# Side-chain swaps in a minibinder against a Burkholderiales Crp/Fnr family transcriptional regulator

Target sequence: MFKQILSRWFGPPAKPASVPDDSGYFATQFADRHEDTQLFVPWANRAPDLKARPYDNSLGVLSLVKLLSQDQALGKLGAEQLAILGGYLDYVQLDNGKQVIGQDEQGDFLLIVLQGSVAEERRLHNKSQVRIGEARPGDLLGEMSLFDGGGRFSSCVALSPVTLAVLSSSALERMMQEEPRLAGTVLAWIAKRLSLRLRQVSARLSVQLTRTTAD

Starting binder, 94 residues: DDDDDDDDDDADDDREIRRLIADAFDRGQHKKQLANERILVLIKAAVKLDDDDDDDSEESRRRLVRLLRRLIRWIIEIIRIIRDLDELLDFISS

Backbone model:
Amino acid sequence: MFKQILSRWFGPPAKPASVPDDSGYFATQFADRHEDTQLFVPWANRAPDLKARPYDNSLGVLSLVKLLSQDQALGKLGAEQLAILGGYLDYVQLDNGKQVIGQDEQGDFLLIVLQGSVAEERRLHNKSQVRIGEARPGDLLGEMSLFDGGGRFSSCVALSPVTLAVLSSSALERMMQEEPRLAGTVLAWIAKRLSLRLRQVSARLSVQLTRTTAD
Amino acid sequence: DDDDDDDDDDADDDREIRRLIADAFDRGQHKKQLANERILVLIKAAVKLDDDDDDDSEESRRRLVRLLRRLIRWIIEIIRIIRDLDELLDFISS
């Protein structure tokens, strides 16, 4: 386990930078994990289990535009382009306590919180659960698995009634084909959010290393 | 009584693993800073291409989309590694 983690971190030089980085390589890796279907939970299967209720598309788009107009990256799109983004999404409401994403599941969607809040939790190897974050209106959930085909980073559980926008991998692929300007800005927005998550996980590990060194 | 030898071996292994985690984290700081710098460059490029209405810009936007997807996957890899190190450290400290 530990040696496998280090191997991933420092990367053996067997695959140098000259290896093609086209989308075909990453799409194939993602598709392979998707097609195994062991823990694969697409939105189409998740939504009925949650008894998710359709939310009015016009209200969903308005909420999305209002929230994302305030974002440093997406706000530069303007309301017209944010409304076009809203056309690629599905809108749903859920009750308090619903688990919208399960840790280690495979899935092909991300969620944007429009109203309410969602806890991010991890089950540790000692079986305890720890809160690692809380998603509020404008925040993303489930974005990591959408791109690398890996397991869900965390379990996501509604802390209140929630309204969510759902972006499937197929909708994102359509956006890349039909609206590459919009897709580029959306991907930049996701990358900025991931940079924040990188800082969060790094800070936590740094604290852990400092605490045990003091012992 | 048989646990005495196992406990000693486990403690030495835990200290070595902890030291290796600290070394890995320190060496990985360069990768984290490089990923953040690349994100900022690609965000600025996306903004510049958004202002351009030229047809040649459409191919440049598709290239930018591919680069952003690759960068995103790389950042996710780093995040998963750091999480795995953090949880391993929790395990050996329990």
């Amino acid at each position: 386990m530990f040696k496998q983690i280090l191997s991933r971190w420092f990367g053996p030089p067997a695959k140098p930078a000259s290896v093609p980085d086209d989308s075909g390589y990453f799409a194939t890796q993602f598709a392979d994990r998707h097609e195994d279907t062991q823990l694969f939970v697409p939105w189409a299967n998740r939504a009925p289990d949650l008894k998710a209720r359709p939310y009015d598309n016009s209200l969903g788009v308005l909420s999305l535009v209002k929230l994302l107009s305030q974002d440093q990256a997406l706000g530069k799109l303007g309301a017209e382009q944010l409304a076009i983004l809203g056309g690629y999404l599905d809108y749903v409401q859920l009750d308090n306590g619903k688990q919208v994403i399960g840790q280690d599941e495979q899935g092909d969607f991300l969620l944007i919180v429009l109203q309410g809040s969602v806890a991010e939790e991890r089950r540790l190897h000692n079986k305890s659960q720890v809160r690692i974050g809380e998603a509020r209106p404008g925040d993303l959930l489930g974005e990591m698995s959408l791109f690398d085909g890996g397991g869900r980073f965390s379990s996501c559980v509604a802390l209140s009634p929630v309204t969510l926008a759902v972006l499937s991998s197929s909708a994102l692929e359509r956006m890349m084909q039909e609206e590459p300007r919009l897709a580029g800005t959306v991907l930049a927005w996701i990358a900025k959010r991931l940079s924040l998550r990188l800082r969060q996980v790094s800070a936590r590990l740094s604290v852990q290393l400092t605490r045990t060194t003091a012992d | 009584d048989d646990d005495d030898d196992d406990d000693d071996d486990d403690a030495d292994d835990d200290r070595e693993i902890r030291r290796l985690i600290a070394d890995a984290f320190d060496r990985g700081q360069h990768k984290k800073q490089l990923a953040n710098e690349r994100i900022l460059v690609l965000i600025k490029a996306a903004v510049k291409l958004d202002d351009d209405d030229d047809d040649d810009s459409e191919e440049s936007r598709r290239r930018l989309v591919r680069l952003l997807r690759r960068l995103i996957r790389w950042i996710i890899e780093i995040i998963r590694i750091i999480r795995d190190l953090d949880e391993l450290l929790d395990f050996i400290s329990s």

The site is mostly helical. The target's M144, F147, F153, L187, A191, L194, L198, V201 and L205 form a nonpolar strip, bordered by its charged R122, D148, E173, R181 and R204. The binder lays its second helix along this strip, with further contacts from its first helix.

All structures and outcomes here are computed, and none is measured in an assay. Each step makes one or more swaps in the template, the best design up to that point.

## Step 1: D2→S + I17→R + R27→Y

The binder's D2, in a loop, has no lasting target contact. In the first helix, I17 rests against the target's F2, and R27 grazes the target's F10.

Predicted affinity falls, and the template is kept. None of the new side chains holds a contact, and the binder's I39 slips off the target's A191. Replacing a nonpolar partner of F2 with a charged one may contribute, but the swaps cannot be separated here.

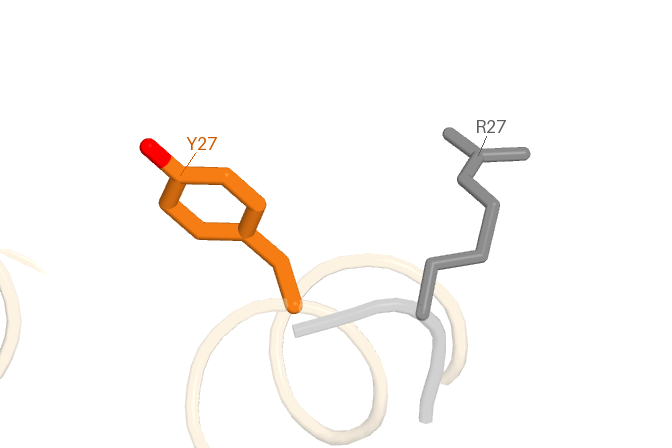
R27→Y, with the old binder overlaid on the new pose, the old side chain gray and the new one orange; target residues, blue in these close-ups, are too distant to appear. Here and below, any dashes link polar atoms that lie close in one sampled model; a bond that most other predictions lack is treated as absent in the text.

## Step 2: L88→I

L88, near the end of the binder's second helix, lies against the target's F2.

Predicted affinity is essentially unchanged, so the template stays. I88 meets the same phenylalanine, suggesting that this contact accepts either branching pattern in a nonpolar side chain of the same size.

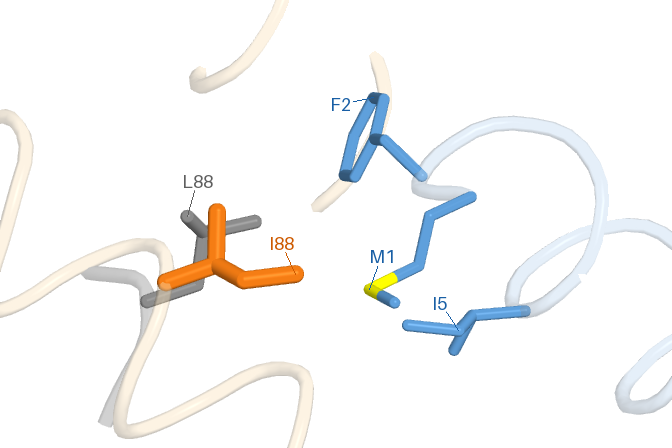
L88→I beside the target's M1, F2 and I5.

## Step 3: I39→F

I39, in the binder's first helix, touches the target's A191.

The variant scores below the template and is dropped. F39 lies against the target's S195 instead. The ring may be too bulky for the space beside A191, trading a nonpolar partner for a polar one.

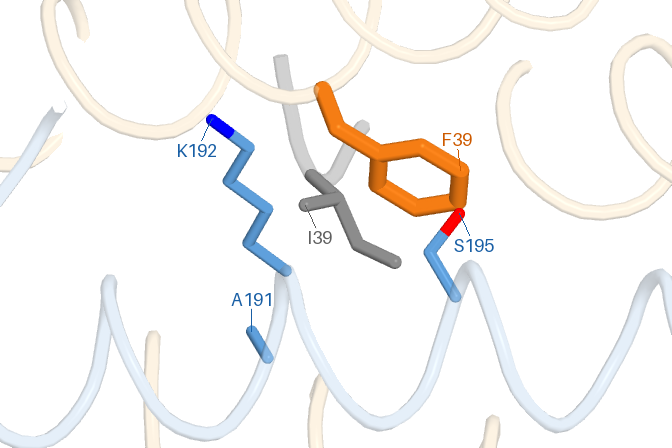
I39→F with the target's A191, K192 and S195.

## Step 4: L68→Y + I75→L + R83→D

These swaps all fall in the binder's second helix. L68 covers the target's G184, L187 and A188, and I75 meets its L194. R83 lies against the target's F153 and R122, placing positive charges side by side.

Predicted affinity rises, and this design becomes the template. The binder settles into a shifted pose. Y68 keeps L187 and A188, L75 reaches A191 as well as L194, and D83 forms a salt bridge with R122 while staying against F153. Turning repulsion into attraction is a plausible cause, as is fuller packing at position 75, but no swap can be credited alone.

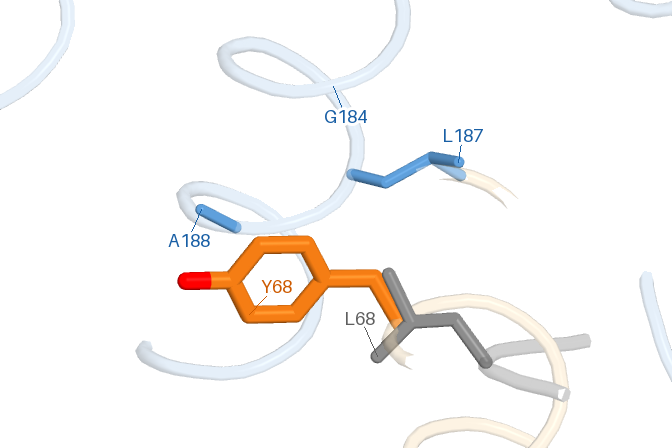
L68→Y next to the target's G184, L187 and A188.

## Step 5: E16→M

E16 sits in the binder's first helix, without a persistent target contact.

The predicted effect is positive, and M16 is carried into the template. It makes no steady contact either. Elsewhere, the binder's R38 gains a salt bridge to the target's D22 and its Y68 reaches the target's G184, while its I17 leaves the target's F2. Any benefit appears indirect, and the contacts do not show how it arises.

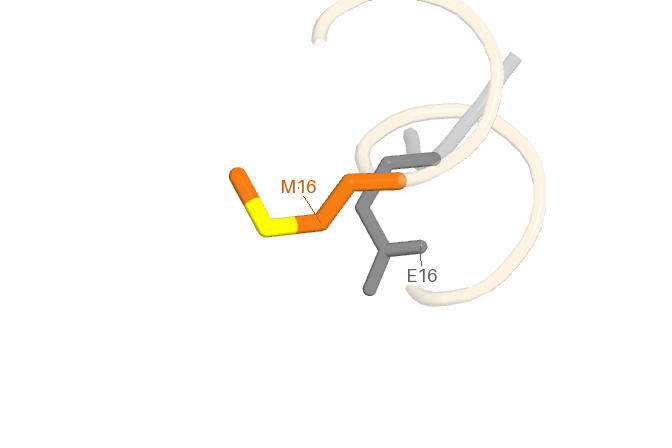
E16→M, with no target residue near enough to draw.

## Step 6: I21→W + R73→S + D90→L

I21, in the binder's first helix, has no regular partner. In the second, R73 lies against the target's F30 and F147, and D90 hydrogen-bonds to the target's Q208.

Predicted affinity decreases, leaving the template in place. W21 finds the target's L6 and L90 its L124, but S73 holds no contact. Serine is probably too short to cover the aromatic rings as arginine does, though the other swaps may share responsibility.

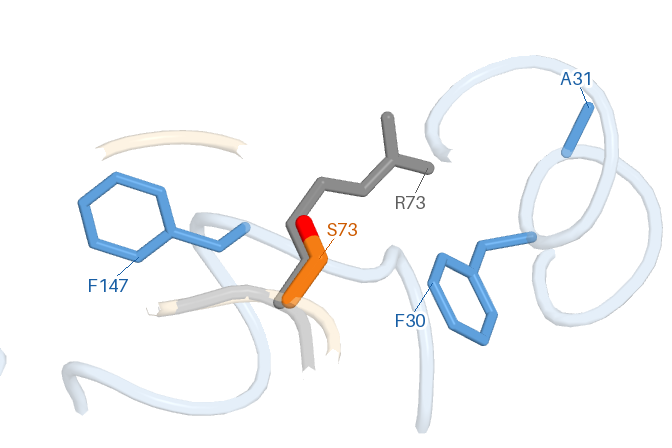
R73→S with the target's F30, A31 and F147.

## Step 7: D90→K

The binder's D90 hydrogen-bonds to the target's Q208 from the end of the second helix.

The variant scores about level with the template and is not adopted. In a shifted pose, K90 rests on Q208, close to the like charge of the target's R204, and the binder's I81, D84 and L85 pick up the target's F10. The hydrogen bond seems dispensable, or the new packing offsets its loss.

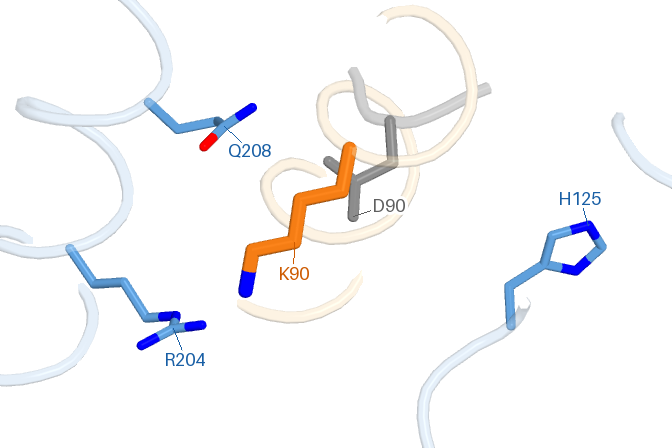
D90→K near the target's H125, R204 and Q208.

## Step 8: E77→Q

E77, midway along the binder's second helix, forms a salt bridge with the target's R33.

The predicted effect is neutral, and the template keeps E77. Q77 gives up the bridge and lies against the target's F26, while the binder's R80 no longer sits near the like-charged R33. These changes may cancel, or the bridge may contribute little.

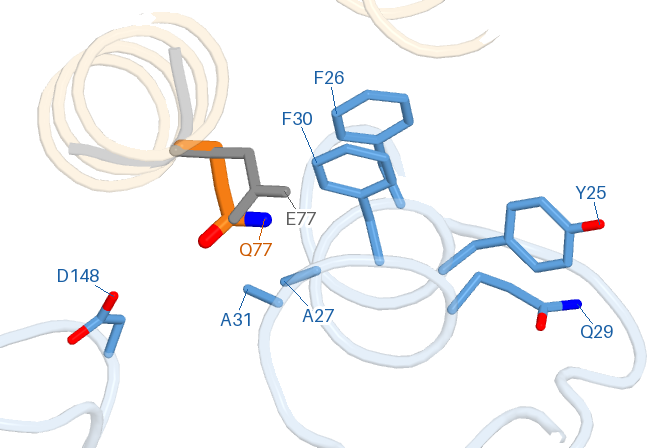
E77→Q among target residues including Y25, F26, Q29 and F30.

## Step 9: I79→P

I79, in the binder's second helix, nestles among the target's M144, F153, R197, L198 and V201.

Predicted affinity falls sharply, and the swap is discarded. The variant has no reliable binding pose, so no new contacts can be assigned. Proline lacks the backbone NH needed for helical hydrogen bonding, and it probably distorts the main binding helix while also removing a well-enclosed side chain.

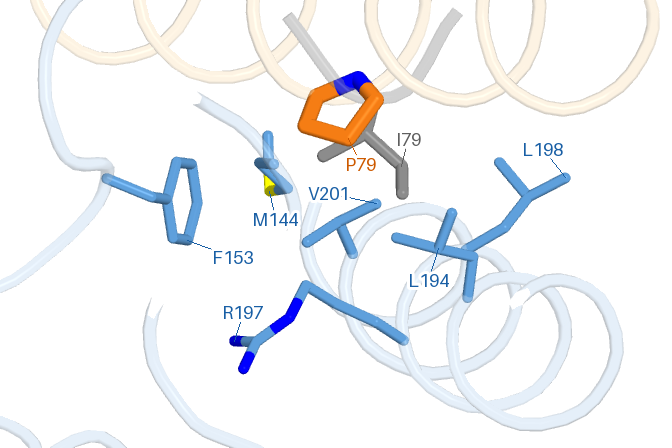
I79→P overlaid on the template's pose, with the target's M144, F153, L194, R197, L198 and V201.

## Step 10: R27→Y + R73→L + D86→E

The binder's R27 has no stable contact in this template, and its R73 covers the target's F30 and F147. D86, in the second helix, lies along the target's R204 and L205 and forms a salt bridge with R204.

This combination scores far below the template, which is retained. The pose moves, bringing Y27 to the target's W9 and L73 to its P16 and V19. E86 keeps the bridge but now lies against the target's F153 and V201. The binder's R62 loses its hydrogen bond to the backbone of the target's M176. Such scattered changes suggest a poorer overall fit, without identifying the swap responsible.

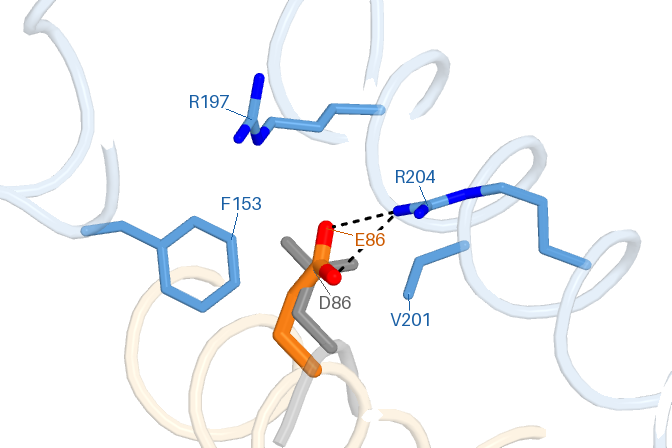
D86→E, with the old binder overlaid on the new pose, beside the target's F153, R197, V201 and R204.

## Step 11: D86→Q

The binder's D86 pairs its charge with the target's R204 and also touches the target's L205.

The predicted effect is negative, so D86 stays. Q86 loses these contacts and hydrogen-bonds to the target's Q208 instead. A neutral hydrogen bond apparently does not make up for the salt bridge and its accompanying packing.

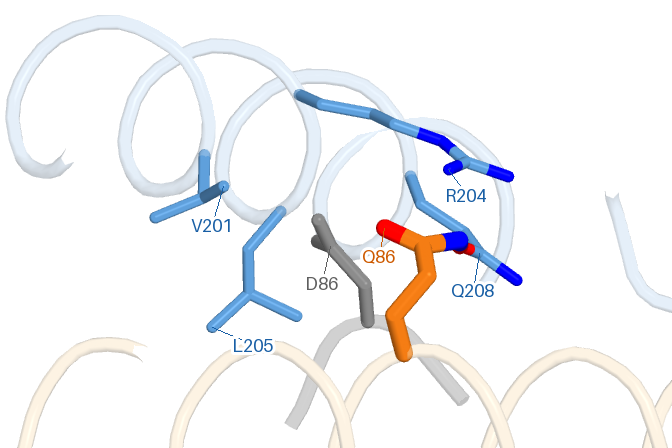
D86→Q with the target's V201, R204, L205 and Q208.

## Step 12: L34→I + D86→E + E87→Q

L34, in the binder's first helix, has no consistent target contact. D86 bridges to the target's R204, and the neighboring E87 rests against the target's H125.

Predicted affinity decreases greatly, and none of the swaps is kept. The binder repositions, with I34 still unpartnered and Q87 against the target's M1 and I5. E86 again meets the target's F153 and V201, this time without the bridge. Glutamate may be too long for this spot, but it has appeared only alongside other swaps.

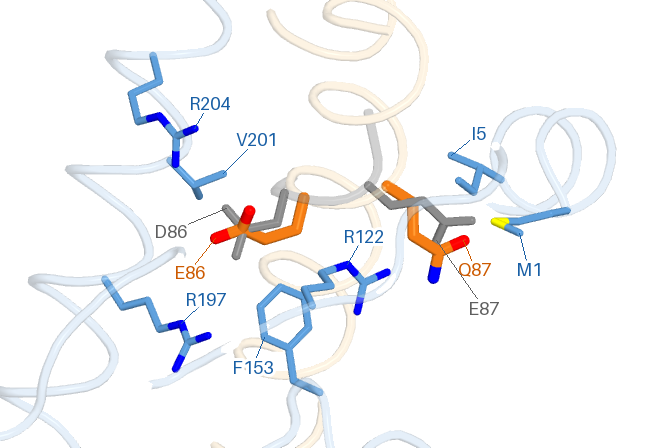
D86→E + E87→Q, with the old binder overlaid on the new pose, near target residues including M1, I5, F153, V201 and R204.

## Step 13: I17→L

In the current template, I17 of the binder's first helix has no steady partner.

Predicted affinity holds about constant, and the template is unchanged. L17 restores a contact with the target's F2, which suggests that touching F2 from this position adds little.

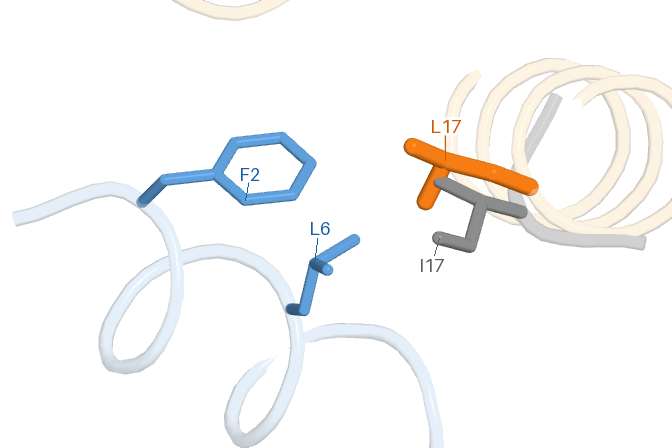
I17→L beside the target's F2 and L6.

## Step 14: R27→Y

This first-helix swap is now made alone. The binder's R27 holds no lasting contact with the target.

Predicted affinity falls steeply, so R27 remains. Y27 only brushes the target's W9, yet the pose shifts: the binder's R69 loses its salt bridge to the target's E173, and R66 replaces R38 as the partner of the target's D22. The local contacts do not explain so large an effect. This swap could account for much of the loss in step 10 and may contribute in step 1.

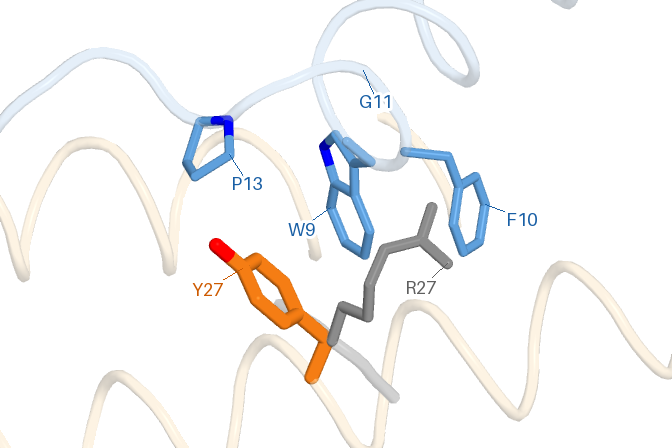
R27→Y near the target's W9, F10, G11 and P13.

## Step 15: L42→A + D83→M + E87→L

L42, in the binder's first helix, has no steady target contact. D83 bridges to the target's R122 and touches its F153, while E87 lies against its H125.

The variant scores far below the template and is set aside. In an altered pose, A42 remains out of contact, M83 meets the target's F153 and V201, and L87 lies among its R122, L124, V130 and I132. The bridge to R122 is gone, as is the one from the binder's D56 to the target's R181. The added nonpolar contact may not repay these losses, although shortening L42 could also loosen the binder's own fold.

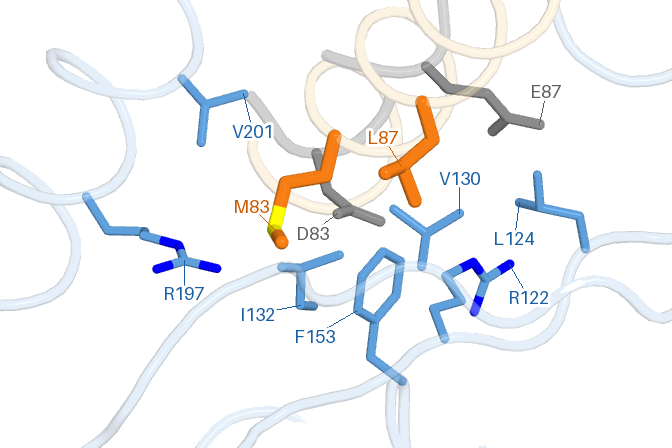
E87→L + D83→M, with the old binder overlaid on the new pose, near target residues including R122, L124, V130, I132, F153 and V201.

## The final design

The best design is the template from step 5, carrying E16→M + L68→Y + I75→L + R83→D. Its predicted affinity is far above that of the start, and its interface is modelled with confidence.

Final binder: DDDDDDDDDDADDDRMIRRLIADAFDRGQHKKQLANERILVLIKAAVKLDDDDDDDSEESRRRLVRLYRRLIRWLIEIIRIIDDLDELLDFISS

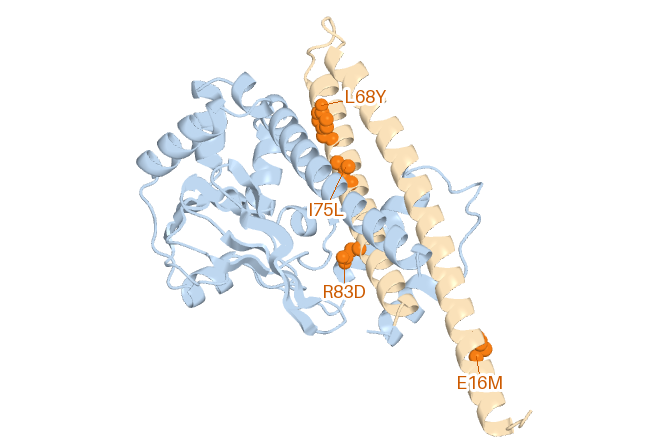
The final complex, with the target pale blue, the binder pale orange and the side chains that differ from the start as orange spheres.

## What the predictions favor

The predictions favor an unbroken helix presenting nonpolar side chains to the target's strip. The binder's V65, Y68, I72, L75, I76, I79 and I82 carry this face, running from the target's M176 and L187 past F147 and L194 to L205. Most are not swapped individually, so their roles are inferred from the model.

Along the edges, the favored design matches the target's charges. It has aspartate at binder position 86 for R204, supported by a single swap, and at 83 for R122, supported only by combined swaps. The binder's R69 and R80 pair with the target's E173 and D148, and the long side chain of its R73 covers the target's F30 and F147. Methionine is preferred to glutamate at binder position 16, for unclear reasons, while positions 17, 77, 88 and 90 tolerate the single swaps tried.

The predictions argue against proline at binder position 79, phenylalanine at 39, glutamine at 86 and tyrosine at 27. Designs that shorten R73, lengthen D86 or make positions 83 and 87 nonpolar also score lower, though always with other swaps present.